Scientist: The target is an archaeal PRC-barrel domain protein, and the binder is a nanobody. What does the site look like?

Colleague: It spans several strands, their neighbouring loops and a short helical stretch, mixing hydrophobic and charged side chains. All the structures and binding effects we discuss are computed, and none is measured.

Scientist: Here is the target sequence: MNAEITSLLEQDVYTQKGIYVGRVDDAVLDPDNGVVSGLALGDVNRDLFDSKGKGIVIPYRWVTAVGDIIIIRHLSRNAKAEPKVS

And here is the starting nanobody: QVQLVESGGGLVQAGGSLRLSCAASGSISRLFLMGWYRQAPGKQRELVAAIVGASYTDYADSVKGRFTISRGNAKNTVYLQMNSLSVEDTAVYYCAANADPLLIIWFDESSYDYWGQGTQVTVSS

The predicted pose of the binder on its target:
Amino acid sequence: MNAEITSLLEQDVYTQKGIYVGRVDDAVLDPDNGVVSGLALGDVNRDLFDSKGKGIVIPYRWVTAVGDIIIIRHLSRNAKAEPKVS
Amino acid sequence: QVQLVESGGGLVQAGGSLRLSCAASGSISRLFLMGWYRQAPGKQRELVAAIVGASYTDYADSVKGRFTISRGNAKNTVYLQMNSLSVEDTAVYYCAANADPLLIIWFDESSYDYWGQGTQVTVSS
């Protein structure tokens, strides 16, 4: 299954509205069965999240398309980022 | 209802090592996010280490290279191996977890629904 997982690495992630979210650092596996259940993102858009230079994990079920970039469903108000300070 | 139980705390000399353990008891939901926080007297509680899914980990800058989080063989068990301890590592250490958050911002306390009672780690100089 290496081709599908490795093809996700280092890809840029956008919402369906074209908002940059981050870049895939790794696939996150379910600890019980080893199936991909999330994407760990680095280079996270600080307008969306106050990452403090850290990443986030998004659920894999948010992915709507995979190609040269990854498209996820638009972020709801529940995924609110805090304003970044310096 | 999930209860997190920490063990392995105690008194250790500076430069020494400890391993903390955390195990879940009660309801059996898989804990997708697990982590360790610490709180020194008079300070805010801070993230030490987190593990997301099977093996995706991150650490506070102050502990990188000295501390290692890992999952145990038993379901919903996590360890914190702490090496090269200094007096600044003295704190109460808490295990924290969440089963299936919608979005994991593992450095944010609000991502964690379950918390242990804490175990004291004291590093003497």
């Amino acid at each position: 299954m290496n081709a599908e997982i490795t093809s996700l690495l280092e890809q840029d992630v956008y919402t369906q509205k074209g908002i940059y979210v981050g870049r895939v650092d790794d696939a996150v596996l379910d600890p019980d069965n080893g199936v991909v259940s999330g994407l760990a993102l680095g280079d996270v858009n600080r307008d969306l999240f106050d990452s403090k230079g850290k990443g986030i994990v998004i659920p894999y079920r948010w992915v709507t398309a995979v190609g040269d970039i990854i498209i996820i469903r638009h972020l709801s108000r529940n995924a609110k980022a805090e304003p970044k300070v310096s | 209802q999930v209860q997190l139980v920490e063990s392995g705390g105690g008194l250790v000399q500076a430069g020494g090592s400890l391993r903390l353990s955390c195990a879940a008891s009660g309801s059996i939901s898989r804990l997708f996010l697990m982590g360790w926080y610490r709180q020194a007297p008079g300070k805010q509680r801070e993230l030490v280490a987190a593990i997301v899914g099977a093996s995706y980990t991150d650490y506070a800058d102050s502990v990188k290279g000295r501390f290692t989080i890992s999952r145990g063989n038993a379901k919903n068990t996590v360890y914190l191996q702490m090496n090269s301890l200094s007096v600044e590592d003295t704190a109460v250490y808490y295990c924290a977890a969440n089963a299936d958050p919608l979005l994991i911002i593992w450095f944010d306390e609000s991502s964690y629904d379950y918390w242990g009672q804490g175990t004291q780690v004291t590093v003497s100089s």

How do they meet?

Colleague: We number sequentially along each chain, without an antibody scheme. In CDR1, R30 forms salt bridges with target D30 and D32, while F32 rests on target V28, P31 and S37. In CDR2, V52 and Y56 also cover target V28, and A54 makes a backbone hydrogen bond with target L29. In CDR3, I104 pairs similarly with target V57, and L103 sits among target F49, I58, W62 and A79.

Scientist: What does F32Y do in CDR1?

Colleague: Predicted affinity is higher, so this becomes the working design. The ring stays against target V28 and S37, gives up P31 and gains a hydrogen bond to S37. That bond probably explains the benefit, since tyrosine adds a polar group while preserving aromatic packing.

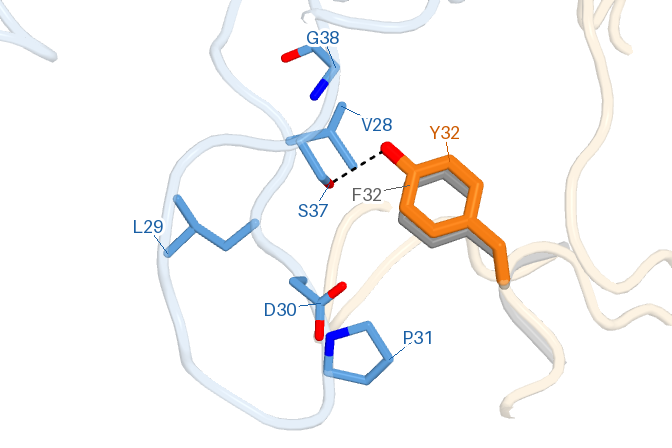
F32Y near target V28, P31 and S37, with the old side chain gray, the new one orange and target residues blue. The close-ups each come from a single predicted structure, whose polar contacts are dashed; the discussion ignores those that don't recur across predictions.

Scientist: And S110F, in CDR3?

Colleague: It ranks worse, and S110 stays. The serine has no consistent contact with the target, and the phenylalanine design cannot be placed reliably, so the contacts offer no explanation.

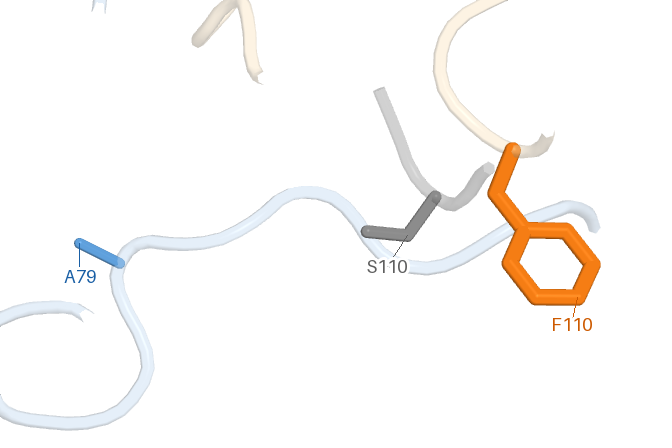
S110F, shown with target A79.

Scientist: Back in CDR1, what about Y32S?

Colleague: Predicted affinity is lower, so we keep Y32. The tyrosine lies against target V28 and hydrogen-bonds to S37, whereas the serine design has no dependable modelled arrangement. Serine also has a hydroxyl, but presumably lacks the reach and packing surface of a ring.

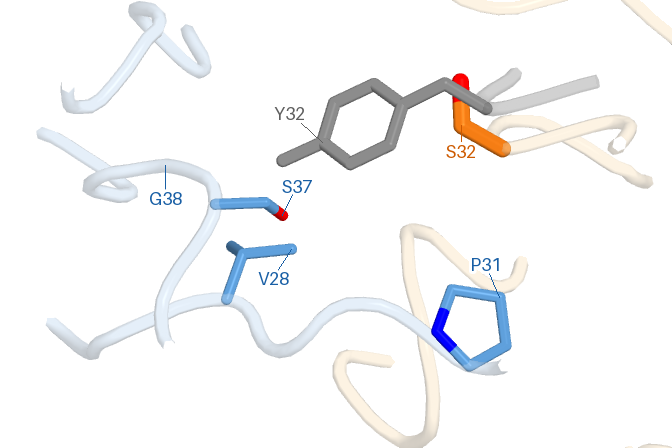
Y32S beside target V28, P31, S37 and G38.

Scientist: How do L102I and I104Y fare together in CDR3?

Colleague: That design ranks far worse, and neither replacement is kept. Beforehand, L102 only grazes target P59, R61 and W62, while I104 both packs against target V57 and pairs with its backbone. Afterwards, the binder's placement is uncertain. A bulky tyrosine might disturb that pairing, or isoleucine's branching might alter the loop, but their effects cannot be separated.

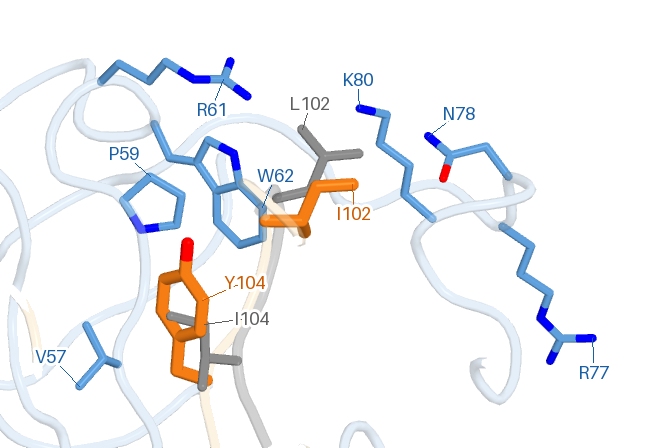
L102I and I104Y, with target residues including V57, P59, R61 and W62.

Scientist: What about R30S in CDR1 combined with L102K in CDR3?

Colleague: The pair ranks better, and both enter the working design. Binder position 30 trades its salt bridge with target D30 for hydrogen bonds to target D32, one through the backbone, and still touches P31. K102, like the leucine, makes only glancing contact around target P59 and R61. Elsewhere, binder P101 gains a backbone hydrogen bond to target R61, while Y32 loses its contacts with target S37. Lysine may suit a fairly exposed position, but neither replacement can take the credit alone.

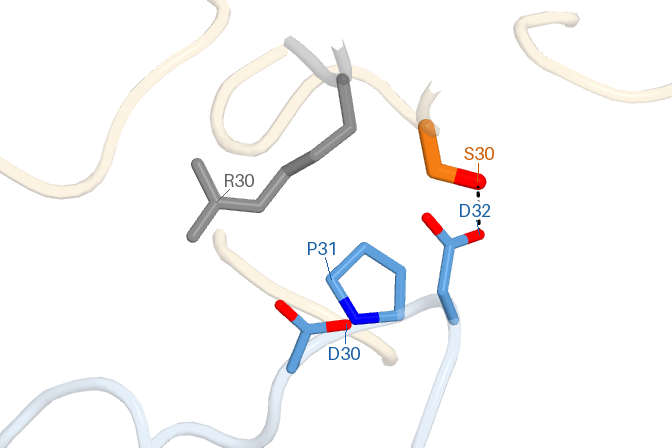
R30S next to target D30, P31 and D32.

Scientist: What happens with A54K in CDR2?

Colleague: Predicted affinity is about the same, so A54 remains. Both residues lie against target L29 and bond to its backbone, and lysine also reaches target P31. Other contacts shift both ways: binder Y32 regains target S37, for example, while S30 loses its backbone bond to target D32. Position 54 seems to contribute mainly through its backbone.

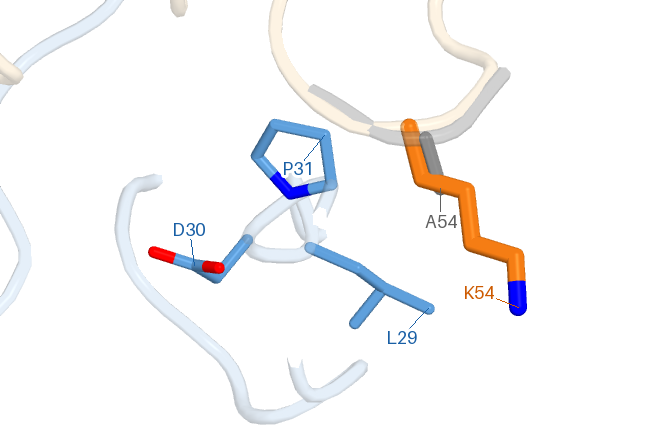
A54K alongside target L29, D30 and P31.

Scientist: And W106P in CDR3?

Colleague: Predicted affinity is higher, and proline is carried forward. The tryptophan leans on target K54, whereas proline merely brushes target G55. Binder Y32 recovers its packing and hydrogen bond with target S37, and L103 picks up target K80, although S30 loses its backbone bond to target D32. Proline restricts the backbone, so it may favor a loop shape that seats the other residues well.

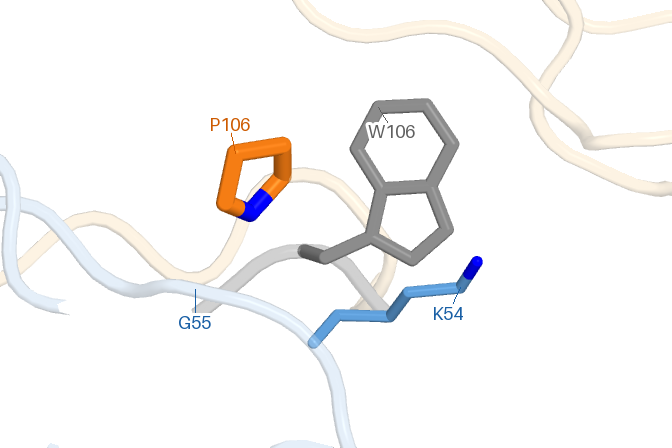
W106P near target K54 and G55.

Scientist: What does F107Q do next door?

Colleague: It ranks better and joins the working design. Both side chains rest against target K54, and the backbone bond from binder S30 to target D32 returns. A polar amide may suit the surroundings of a charged lysine better than a phenyl ring, though the local contacts show no clear cause.

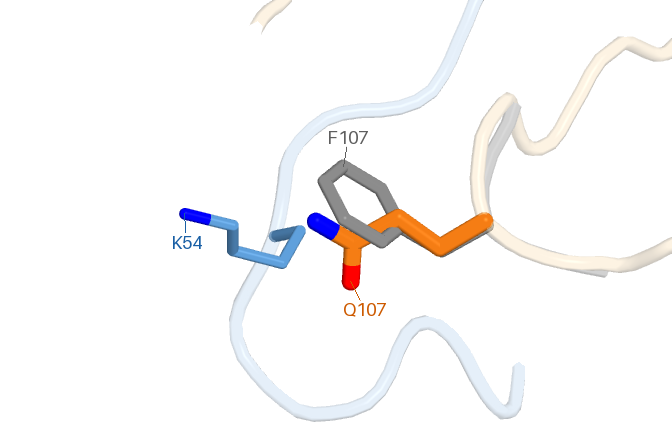
F107Q beside target K54.

Scientist: How does G53W in CDR2 compare?

Colleague: Predicted affinity is far lower, so glycine stays. G53 only skims target V28, L29 and P31. Tryptophan presses against target V28, D30 and P31 and hydrogen-bonds to S37, and binder D108 gains a salt bridge with target K80. However, binder Y32 comes off target V28, and S30 loses target P31 and its backbone bond to D32. The large ring probably crowds CDR1 out of place, costing more than the new contacts return.

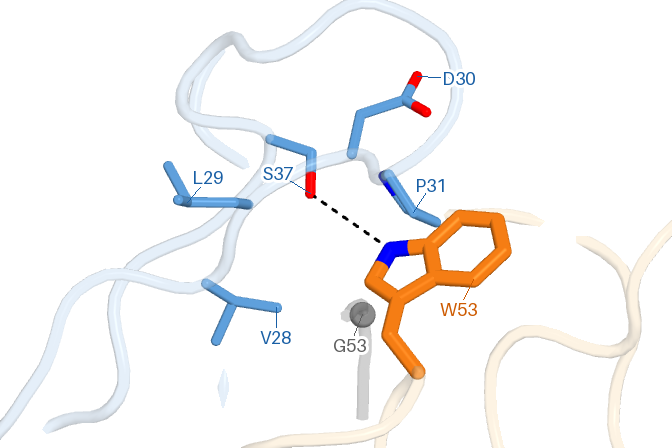
G53W among target V28, L29, D30, P31 and S37.

Scientist: And L103F in CDR3?

Colleague: This ranks worse, and we keep leucine. L103 nestles against target F49, W62 and A79. Phenylalanine retains both aromatic partners and reaches target I56 and I58, but loses A79. Both side chains are hydrophobic, so I infer that this patch fits a branched leucine better than a larger, flat ring.

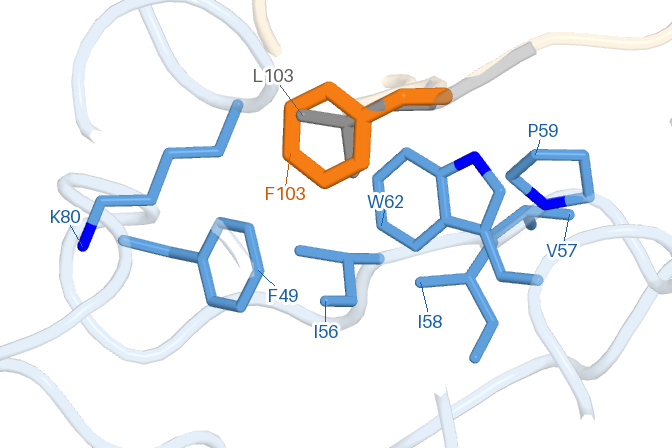
L103F with target residues including F49, I56, I58 and W62.

Scientist: What about its neighbour, with K102R?

Colleague: The ranking is essentially unchanged, and K102 stays. Either residue makes only light contact with the target's V57, I58, P59 and R61. Two long, positively charged side chains appear interchangeable at this loosely packed position.

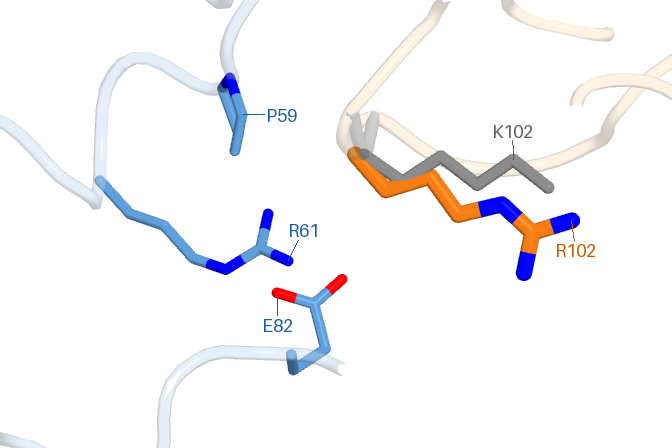
K102R near target P59, R61 and E82.

Scientist: What does L103Y give?

Colleague: Far lower predicted affinity, so L103 remains. Tyrosine keeps target F49 and W62 and exchanges A79 for I58. Further away, binder S30 loses its backbone bond to target D32, and the binder's framework D61 loses a salt bridge with target K54. Beyond the ring's shape, placing a hydroxyl in a hydrophobic patch probably carries a cost, because it sheds water without gaining a partner.

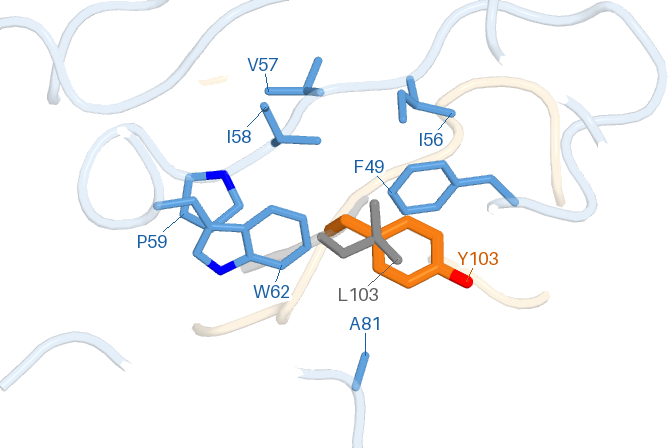
L103Y with target residues including F49, I58 and W62.

Scientist: And P106L, further along CDR3?

Colleague: The design ranks worse, so proline is retained. Its faint contact with target G55 gives way to no stable contact for leucine, and binder I105 comes away from target I56. This fits the idea that proline shapes the loop and positions its neighbours.

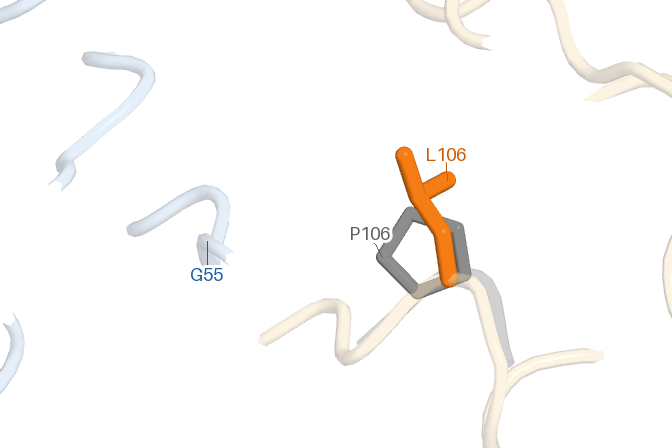
P106L beside target G55.

Scientist: What if S30R puts arginine back in CDR1?

Colleague: Predicted affinity hardly changes, and S30 stays. Arginine restores the salt bridge with target D30 and lies against P31 and D32, in place of serine's hydrogen bonds to D32. These look like comparable ways to engage an acidic loop. That hints that L102K drove the earlier paired gain, although CDR3 has changed since then.

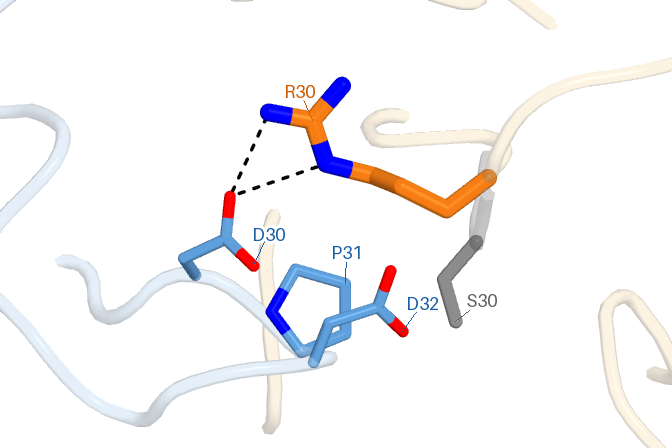
S30R facing target D30, P31 and D32.

Scientist: How about Y32W in the same loop?

Colleague: It ranks about level with the working design, which keeps Y32. Tryptophan preserves the packing against target V28 and S37 and the hydrogen bond to S37, and extends to G38 and V57. An aromatic ring with a hydrogen-bonding group seems sufficient, with no evident reward for extra surface.

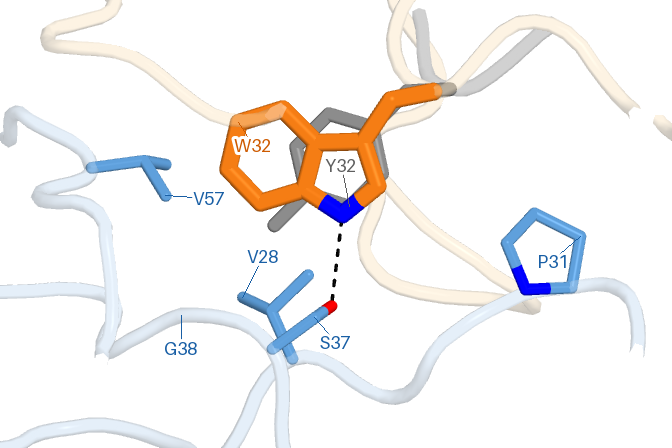
Y32W among target V28, P31, S37, G38 and V57.

Scientist: What happens when Y32E in CDR1 comes with Y56F in CDR2?

Colleague: Predicted affinity is far lower, and both tyrosines stay. Binder E32 still hydrogen-bonds to target S37, but loses the packing on V28 and brings a negative charge close to target D30. Binder F56 holds target D26, V28 and A40 but loses V57. Binder S30 also loses target P31 and its backbone bond to D32. Charge repulsion and the missing ring are plausible causes, but the share due to Y56F is unknown.

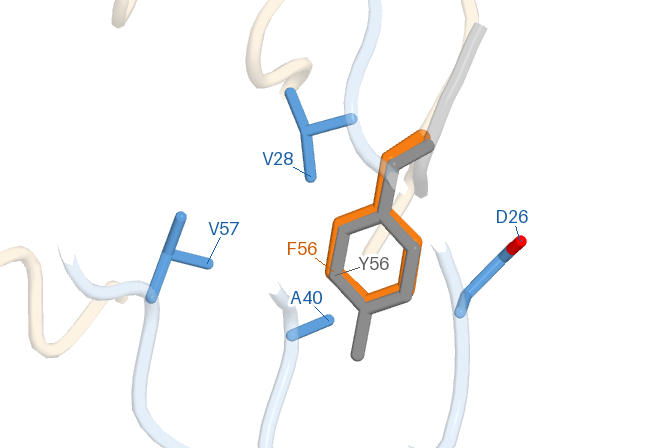
Y56F against target D26, V28, A40 and V57.

Scientist: And S30D in CDR1?

Colleague: It ranks worse, leaving serine in place. Aspartate still touches target P31, and replaces serine's hydrogen bonds with one to the backbone of target D32. However, its charge sits near both target D30 and D32. Repulsion is the likely reason, since neutral serine and positive arginine both fare better here.

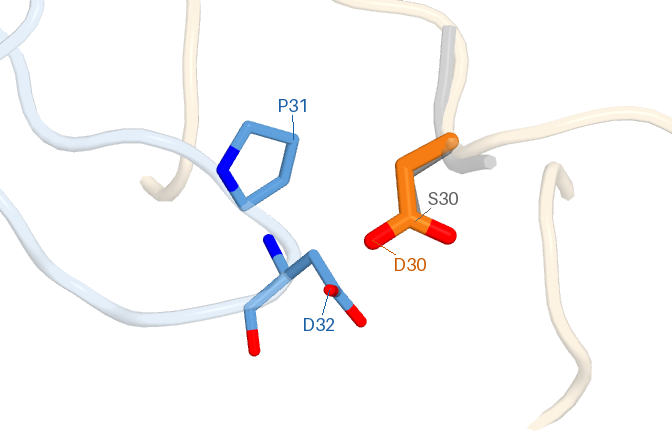
S30D next to target P31 and D32.

Scientist: Which design is best overall?

Colleague: The working design carrying R30S, F32Y, L102K, W106P and F107Q. It ranks far better than the start, and its interface is predicted with confidence. Its sequence is: QVQLVESGGGLVQAGGSLRLSCAASGSISSLYLMGWYRQAPGKQRELVAAIVGASYTDYADSVKGRFTISRGNAKNTVYLQMNSLSVEDTAVYYCAANADPKLIIPQDESSYDYWGQGTQVTVSS

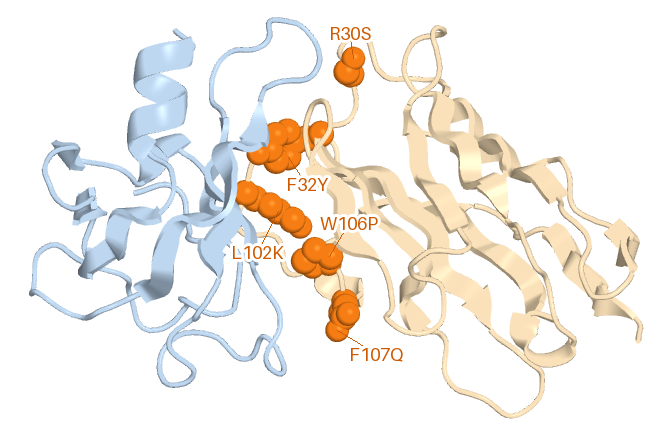
The final complex, with the target pale blue, the binder pale orange and side chains that differ from the start as orange spheres.

Scientist: So what does this target want from a binder?

Colleague: The predictions favor packing in two areas. Around target V28 and S37, binder position 32 does best with an aromatic side chain that can hydrogen-bond, tyrosine or tryptophan, with V52 and Y56 packing alongside. At target F49 and W62, binder position 103 prefers leucine to either ring tried. Backbone bonds from binder 54, 101 and 104 to target L29, R61 and V57, respectively, support this arrangement.

Around those contacts, the predictions favor a binder with serine or arginine at 30, lysine or arginine at 102, proline at 106 and glutamine at 107. They argue against negative charge facing target D30 and D32. In the binder, they also disfavor losing the ring at 32, replacing G53 with something as bulky as tryptophan, and putting phenylalanine at 110 or an aromatic residue, especially tyrosine, at 103.